# An antibody Fv against a spider death domain-containing protein

An arginine on a loop between two helices is the most distinctive residue of this site, a positive charge set among leucine, isoleucine and proline side chains. It belongs to a death domain-containing protein from Araneidae, and the sequence may cover just one domain. Every structure and binding effect here is a computational prediction, with no experimental measurement behind it.

Target: MEIIRCKIVQILPSLQSNIQDSLIKLLEDIGITAEDELKYVQESDLTAILRPIQARKLIDSWKQLGVF

Starting Fv: VH: QVQLQESGPGLVKPSETLSLTCTVSGGSISSSKLPWGWIRQPPGKGLEWIGSIGLYGLTSYNPSLKSRVTISVDTSKNQFSLKMNSMTAADTAVYYCARIIRGFKNSSGRWVDGVVDYWGQGTLVTVSS VL: QSALTQPPSVSGAPGQRVAISCTGSSANIGDGDGVHWYQQLPRTAPKLLIYGNSNRPSGVPDRFSGSQSGTSASLVITGLQPEDEADYFCQSEDDDPGNFVFGTGTKVTVL

Folding the sequences together gives this model.
Amino acid sequence: MEIIRCKIVQILPSLQSNIQDSLIKLLEDIGITAEDELKYVQESDLTAILRPIQARKLIDSWKQLGVF
Amino acid sequence: QVQLQESGPGLVKPSETLSLTCTVSGGSISSSKLPWGWIRQPPGKGLEWIGSIGLYGLTSYNPSLKSRVTISVDTSKNQFSLKMNSMTAADTAVYYCARIIRGFKNSSGRWVDGVVDYWGQGTLVTVSS
Amino acid sequence: QSALTQPPSVSGAPGQRVAISCTGSSANIGDGDGVHWYQQLPRTAPKLLIYGNSNRPSGVPDRFSGSQSGTSASLVITGLQPEDEADYFCQSEDDDPGNFVFGTGTKVTVL
């Protein structure tokens, strides 16, 4: 999960640590255990915590990982 | 339909702590991923955001009030609460509890997000000796 | 930013058009996630009027319309009615998720 935290902060560098912690817990709760699974995350999974624009930025970046 | 009702003292002495509770009916805090918030309005003035509590107990507070504010949830009573320390006359206001919509996409594909959809009736809190 | 800027008051005769500006910054309105508007009738709690810049909830007349451009938003009331006399507040969310910023409020007076 620490690698995933780095992936989040790289894209959204201004997020406070309590928000980062909550996102990690959210990803764990939906069954994400490795960074190569991030391509399966949907915007609707993230918008309980993030604004729609922030969620879209993460999803667009994580989908690019899967395309490679 | 969701309804929100504020309860607590209408009078608080200077330097003491305000404690308000919001009771939620027609919906469940524990089954919702939505944030629950507090907003205040001094008499004859505008609305001021206080803060909210959401999924996993994630709190967000107005930076100007953050040092004095605690918001918490009691899921067993379907309630959420506001504590505000060190009250002064400037804190005299109507206090509203609120439900916030986060991350809903309507049937037209438009986001309903970051908006208050339900307000409580409001409760006047006067700070006076 | 502690508040979005609105004019303190606007007025119009019945049937006229009034517009209320709401000015913020790139950190809130300029992010594009949406500006919301609330109507507060005298001695009542605020009520959602417009969400996501321009969307009307069920029951809100189409004479209310909203728009956003750059770091500003606008609420327009056409065909002004006596019952539109109220306070109107804009609201956005800044870069810190969950931190809401309200406008200073505008009193609409129907002449």
């Amino acid at each position: 999960m620490e690698i995933i935290r780095c992936k989040i902060v790289q894209i959204l560098p201004s997020l406070q640590s309590n928000i980062q912690d909550s996102l990690i817990k959210l990803l764990e709760d939906i069954g994400i255990t490795a960074e190569d699974e991030l391509k399966y995350v949907q915007e609707s999974d993230l918008t309980a915590i993030l604004r729609p624009i922030q969620a879209r930025k993460l999803i667009d970046s994580w989908k690019q990982l899967g395309v490679f | 339909q969701v309804q929100l009702q504020e309860s607590g003292p209408g009078l608080v002495k200077p330097s003491e702590t305000l404690s308000l509770t919001c009771t939620v009916s027609g919906g469940s805090i524990s089954s919702s991923k939505l944030p629950w918030g507090w907003i205040r309005q001094p008499p004859g003035k505008g609305l001021e955001w206080i803060g909210s509590i959401g999924l996993y107990g994630l709190t967000s507070y107005n930076p100007s009030l953050k040092s004095r504010v605690t918001i918490s949830v009691d899921t067993s009573k379907n309630q959420f609460s506001l504590k505000m320390n060190s009250m002064t006359a400037a804190d005299t206001a109507v206090y509203y509890c609120a439900r916030i919509i986060r991350g809903f996409k309507n049937s037209s594909g438009r986001w309903v997000d970051g908006v208050v959809d339900y307000w409580g009736q409001g409760t006047l809190v006067t700070v006076s000796s | 930013q502690s508040a979005l800027t609105q004019p303190p008051s606007v007025s119009g005769a019945p049937g006229q058009r009034v517009a209320i500006s709401c000015t913020g910054s790139s950190a809130n309105i300029g992010d594009g996630d949406g500006v919301h508007w609330y109507q507060q009738l005298p001695r009542t709690a605020p009520k959602l009027l417009i969400y996501g810049n321009s969307n009307r909830p069920s029951g809100v007349p189409d004479r209310f319309s909203g728009s956003q451009s750059g770091t500003s938003a606008s609420l327009v009331i056409t065909g002004l009615q006596p019952e539109d006399e109220a306070d109107y507040f804009c609201q956005s969310e800044d870069d810190d998720p969950g931190n809401f910023v309200f406008g200073t409020g505008t009193k609409v007076t129907v002449l």

Numbering runs sequentially along each chain and follows no antibody scheme. Binder residues carry the prefix VH or VL, and all others belong to the target. Each mutant is made from, and compared with, the parent, meaning the best design so far.

At the start, VL D31, VL D33 and VL D95 form salt bridges with the arginine, target R51. VH Y56 and VH L58 lie along the helix running from N18 to D29, while CDR-H3 covers residues between E43 and P52.

## The rim and the CDR-H2 patch

VL F100→Y leaves predicted binding about the same. Neither ring makes lasting contact with the target from this CDR-L3 position, so the added hydroxyl appears to have no partner there.

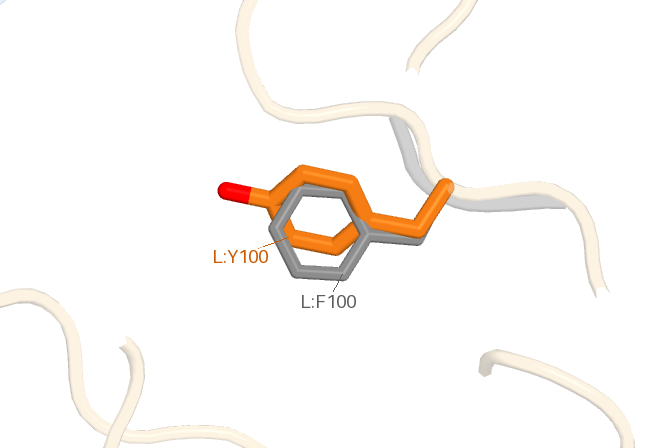
VL F100→Y, with no target residue near enough to draw; close-ups show the old side chain in gray, the new one in orange and target residues in blue. The close-ups each come from a single predicted structure, whose polar contacts are dashed; the discussion ignores those that don't recur across predictions.

With VH Y56→F, predicted affinity holds steady. The CDR-H2 tyrosine rests against S22, K25, L26, D29 and I49 and hydrogen bonds to D29. Phenylalanine loses D29 but keeps the rest, which suggests that the ring matters more than the exposed hydrogen bond.

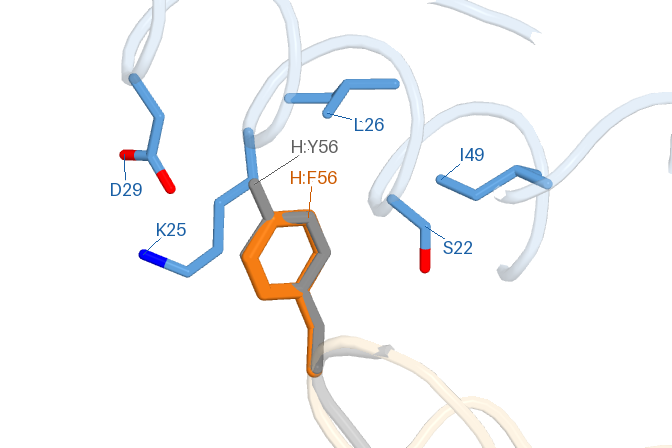
VH Y56→F with target S22, K25, L26, D29 and I49.

VH G103→A is neither a better nor a poorer predicted binder. The CDR-H3 glycine only grazes T47, whereas alanine sits against T47 and P52. VH R102 gains a hydrogen bond to the I49 backbone, and VH D113 forms a salt bridge with R51 as VL D31 loses its own. The gains and losses seem to cancel.

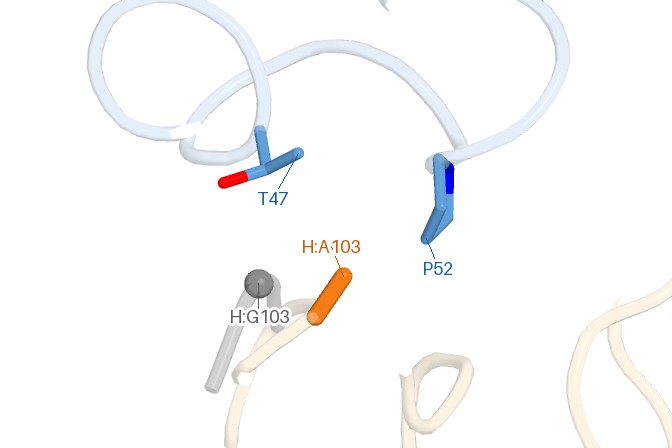
VH G103→A with target T47 and P52.

VH L58→Y is predicted to destabilize the complex. Leucine at this CDR-H2 position fits against N18 and I19, but the model cannot place the tyrosine mutant reliably. A longer, rigid ring may fit poorly against the helix, though there are no dependable contacts to confirm this.

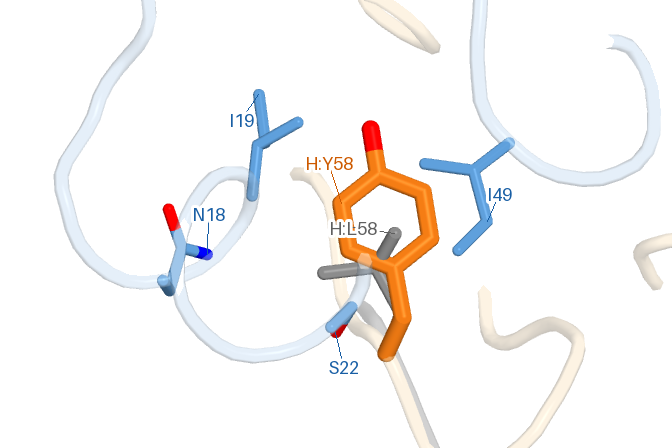
VH L58→Y with target N18, I19, S22 and I49.

## Beside target Q16, L26 and T47

Predicted affinity rises with VL D96→N, and this mutant becomes the parent. The CDR-L3 aspartate hydrogen bonds to Q16, while asparagine only brushes it, so the contacts do not explain the gain. One possibility is that removing a charge from the acidic run of VL E93 to VL D96 eases repulsion within the loop while preserving side-chain size.

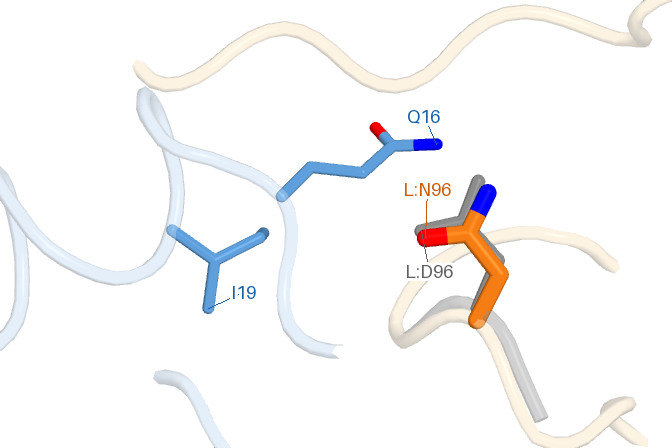
VL D96→N with target Q16 and I19.

VH L55→P gives a poorer predicted binder. The CDR-H2 leucine makes glancing contact with L26 and A48, and proline makes none that persists. Next door, VH Y56 loses its contact with K25 and L26 and its hydrogen bond to D29. Proline restricts the backbone and may pull the neighbouring ring out of position.

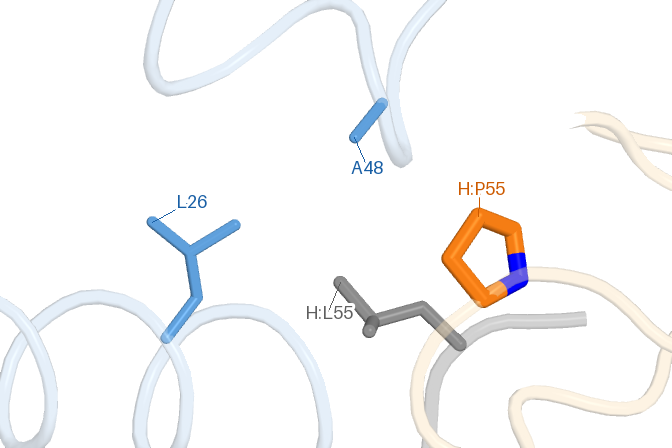
VH L55→P with target L26 and A48.

VH G103→Y is far less likely to bind, by the model. The glycine sits just within reach of T47, and with tyrosine no trustworthy binding arrangement emerges. Since alanine is tolerated, the likely reading is that there is room for a methyl group but not a ring.

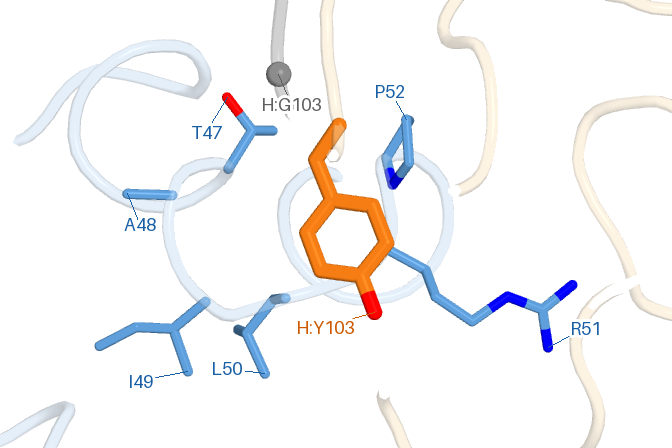
VH G103→Y, overlaid on the parent's pose, with target T47 through P52.

## The acidic VL loops

VL D31→W makes little difference to predicted affinity. In CDR-L1, tryptophan gives up the aspartate's salt bridge with R51 and lies across R51, I53 and Q54. VL D95 gains a hydrogen bond to S14, while VL D33 loses its close fit against R51 and P52. Broader surface contact apparently makes up for the lost charge pair.

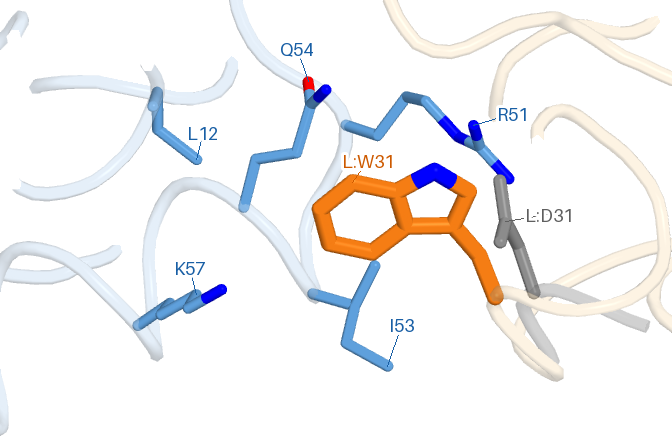
VL D31→W with target L12, R51, I53, Q54 and K57.

The next mutant combines VH Y56→F with VL D31→Y, VL D33→M and VL E93→S, and predicted binding is much weaker. Its placement is too uncertain to yield contacts. In the parent, all three VL acids touch R51, and VL D33 also hydrogen bonds to the I53 backbone. VH Y56→F is harmless alone, so stripping the acids together is a plausible cause, but no single substitution can be blamed.

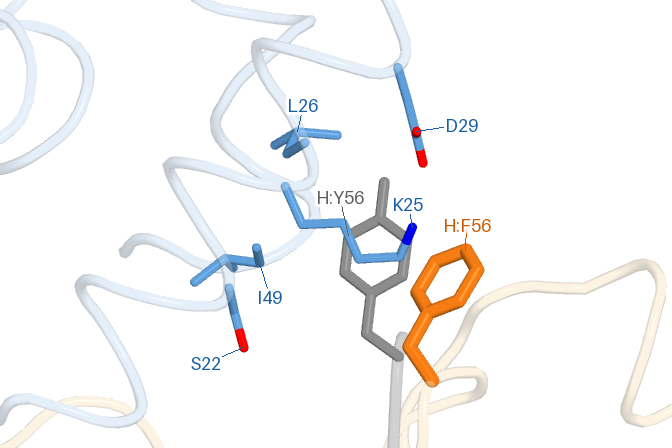
VH Y56→F, from the combined mutant overlaid on the parent's pose, with target S22, K25, L26, D29 and I49.

VL N96→F is predicted to destabilize the complex severely. Asparagine lies lightly against Q16, and the phenylalanine mutant settles into no dependable orientation. A large nonpolar ring is probably a poor match for this polar edge of the site.

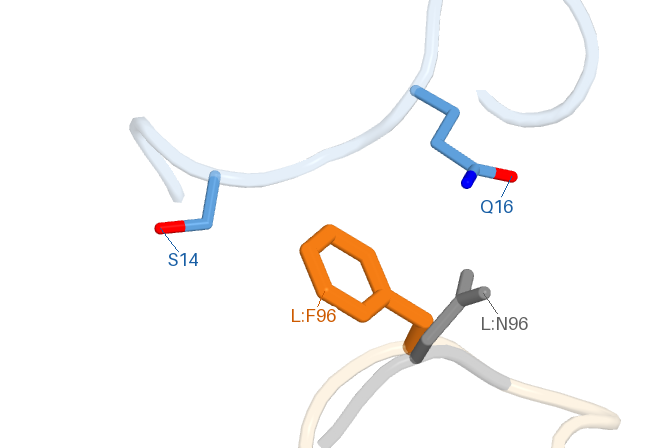
VL N96→F with target S14 and Q16.

## CDR-H3 and its neighbours

For VH D113→S, predicted binding is essentially unchanged. Both side chains rest on P52. Elsewhere, VH R102 gains contact with I49 and a hydrogen bond to the L50 backbone, and VH W111 gains one to E43, without net benefit. The charge at VH position 113 seems dispensable in this parent.

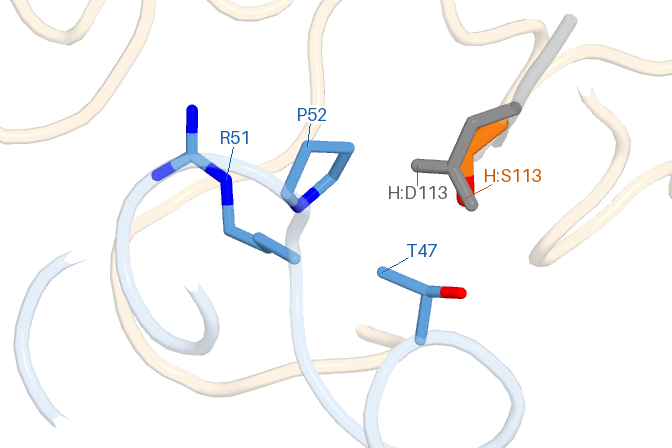
VH D113→S with target T47, R51 and P52.

VH G114→A is predicted to stabilize the complex greatly, and it is carried forward. Neither residue has a steady contact with the target. Further along CDR-H3, however, VH R102 gains hydrogen bonds to the backbone of T47, A48 and I49, while VH D113 leaves P52 and VL D31 leaves R51.

Alanine allows fewer backbone conformations than glycine, so it may hold the loop in a shape that presents VH R102 well. Carbonyls at the end of a helix often lack hydrogen-bond partners, and arginine can serve several at once.

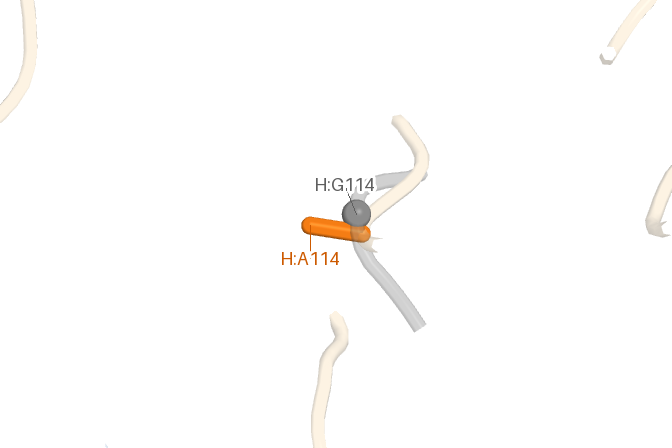
VH G114→A, with no target residue near enough to draw.

With VH Y56→D, VH G103→Y, VL A27→Q and VL P97→Y together, predicted affinity falls sharply. The model offers no credible complex. The mutant puts an acid in place of the ring beside D29, enlarges the proline that meets L15, I19 and L50, and alters an alanine at the fringe of R51. VH G103→Y is very damaging alone in an earlier parent and could suffice here, leaving the other effects unknown.

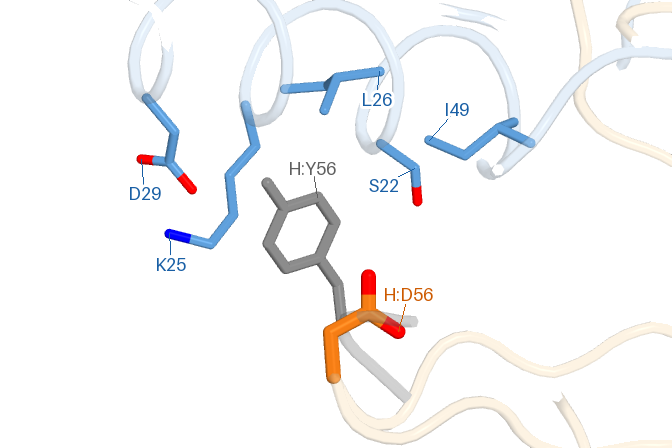
VH Y56→D, from the combined mutant overlaid on the parent's pose, with target S22, K25, L26, D29 and I49.

VL N96→H is a poorer predicted binder. Asparagine just reaches Q16 and I19, whereas histidine presses against Q16 and hydrogen bonds to it. VL D94 also gains a backbone hydrogen bond to R51, so the contacts do not account for the loss. Taken with the aspartate and phenylalanine results, this suggests a preference for a small, neutral side chain.

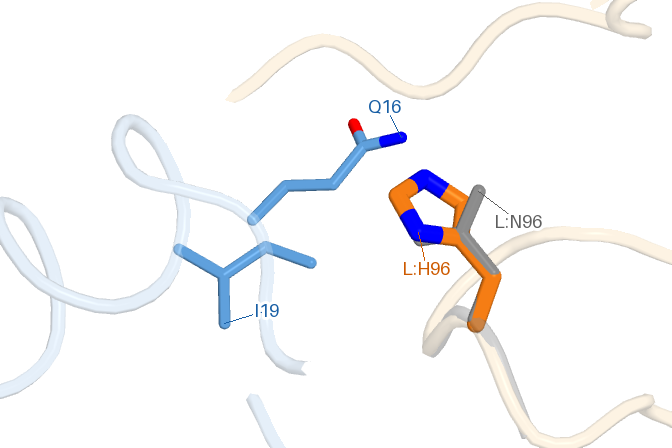
VL N96→H with target Q16 and I19.

Combining VH R102→K, VH D113→N, VL D94→G and VL N96→K makes predicted binding far weaker, and the mutant cannot be positioned with confidence. In the parent, VH R102 hydrogen bonds to the backbone from T47 to L50, a span lysine would struggle to cover. VH D113 now forms a salt bridge with R51, which asparagine cannot do. The VL substitutions replace light contacts with R51, Q16 and I19 and make that loop more positive. Any of these may contribute.

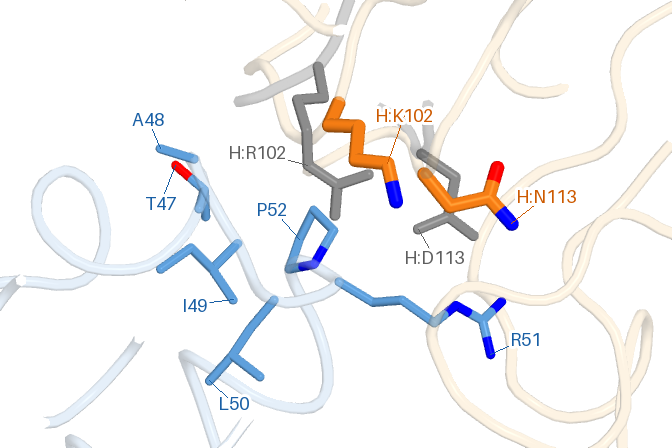
VH R102→K and VH D113→N, overlaid on the parent's pose, with target T47 through P52.

## The surface around target I49

The mutant carrying VH P35→A, VH F104→L, VL N55→D and VL P97→R is more likely to bind, by the model, and becomes the parent. Only the last position makes steady contact with the target. There, proline meets L15, I19 and L50, while arginine stretches along I19, I49 and R51 and hydrogen bonds to the backbone of A48 and I49.

VH K33 also gains hydrogen bonds to T47 and the S44 backbone, and VH L55 settles against I49. In exchange, VH Y56 leaves I49, VH R102 loses its bond to the T47 backbone, and VH T59 loses one to N18. The new arginine is an appealing explanation, but the gain belongs to the four substitutions as a group.

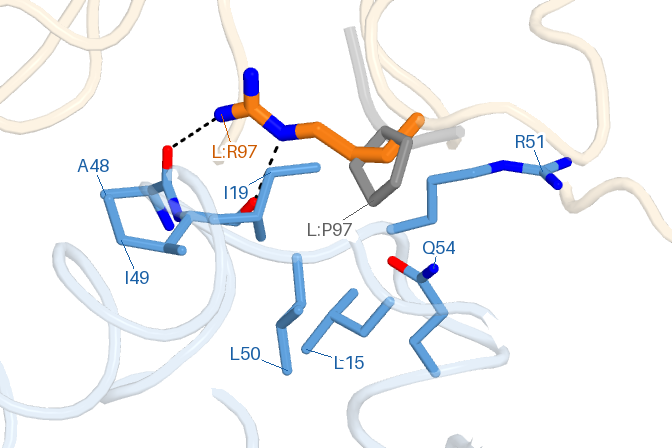
VL P97→R with target L15, I19, A48, I49, L50, R51 and Q54.

Predicted affinity falls with VL R97→Y. Tyrosine keeps contact with I19 and I49 but loses R51 and the hydrogen bonds to the A48 and I49 backbone. VL N96 also loses the bond it makes to Q16 in this parent, and a new bond from VH R102 to the A48 backbone does not compensate. This supports a role for arginine's hydrogen-bonding tip, though it does not test arginine against proline.

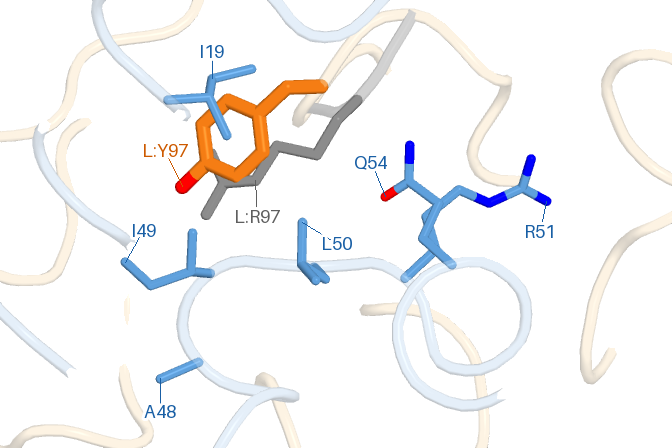
VL R97→Y with target I19, A48, I49, L50, R51 and Q54.

VH Y56→W, VH V112→A, VL G32→S and VL N96→D together give a much poorer predicted binder. Tryptophan keeps S22, K25 and L26 and adds I49, but loses D29. VH A112 and VL S32 remain at the margins of P52 and R51, like the residues they replace. VL D96 still hydrogen bonds to Q16, yet it reverses an earlier favourable substitution. VH K33 loses its bonds to S44 and T47, and VH L58 leaves I49. The decline cannot be assigned to any one change.

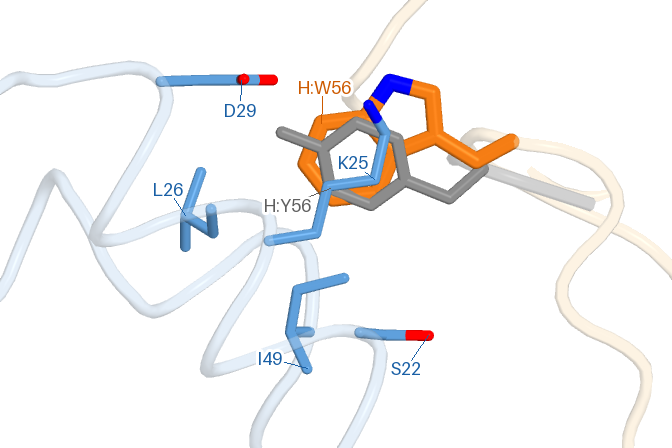
VH Y56→W with target S22, K25, L26, D29 and I49.

## The complex as a whole

The best design carries VH P35→A, VH F104→L and VH G114→A, with VL N55→D, VL D96→N and VL P97→R. It is a far better predicted binder than the starting Fv, and its interface is modelled with confidence.

Final Fv: VH: QVQLQESGPGLVKPSETLSLTCTVSGGSISSSKLAWGWIRQPPGKGLEWIGSIGLYGLTSYNPSLKSRVTISVDTSKNQFSLKMNSMTAADTAVYYCARIIRGLKNSSGRWVDAVVDYWGQGTLVTVSS VL: QSALTQPPSVSGAPGQRVAISCTGSSANIGDGDGVHWYQQLPRTAPKLLIYGNSDRPSGVPDRFSGSQSGTSASLVITGLQPEDEADYFCQSEDDNRGNFVFGTGTKVTVL

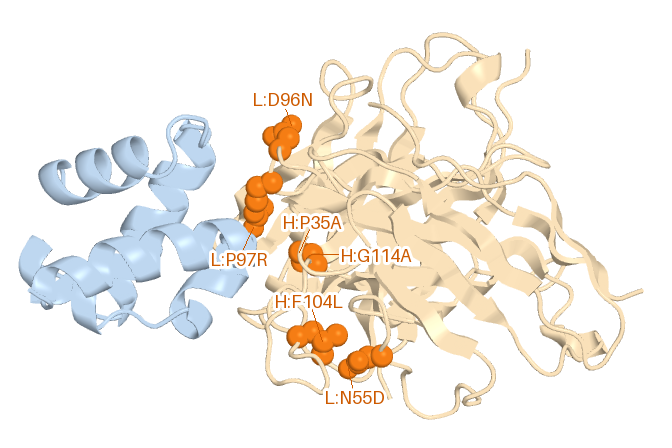
The final complex, with the target in pale blue, the binder in pale orange and side chains that differ from the start as orange spheres.

## What the target wants from a binder

The predictions favor hydrogen-bond donors facing the target backbone around A48 and I49. In the final design, VL R97 supplies them, VH R102 lies against A48, and VH K33 bonds to S44 and T47. Alanine is preferred to glycine at VH position 114, probably because it shapes CDR-H3.

Acidic partners appear to suit the target's arginines: VH D113 pairs with R51 and VL D33 with R56, while VL E93 and VL D94 add backbone hydrogen bonds to R51. The acids at VL position 31 and VH position 113 are each replaceable in an earlier parent. VH R110 sits close to R56, a possible repulsion that remains untested.

Nonpolar contact comes from VH W111 over T47 and P52, from VH L55 and VH L58 against I49, and from VH Y56 against S22, K25 and L26, where phenylalanine serves about as well. Beside Q16, the predictions favor a small, neutral asparagine at VL position 96.

They disfavor tyrosine at VH positions 58 and 103 and in place of VL R97, proline at VH position 55, and phenylalanine or histidine at VL position 96. Removing several acids around R51 at once also looks risky.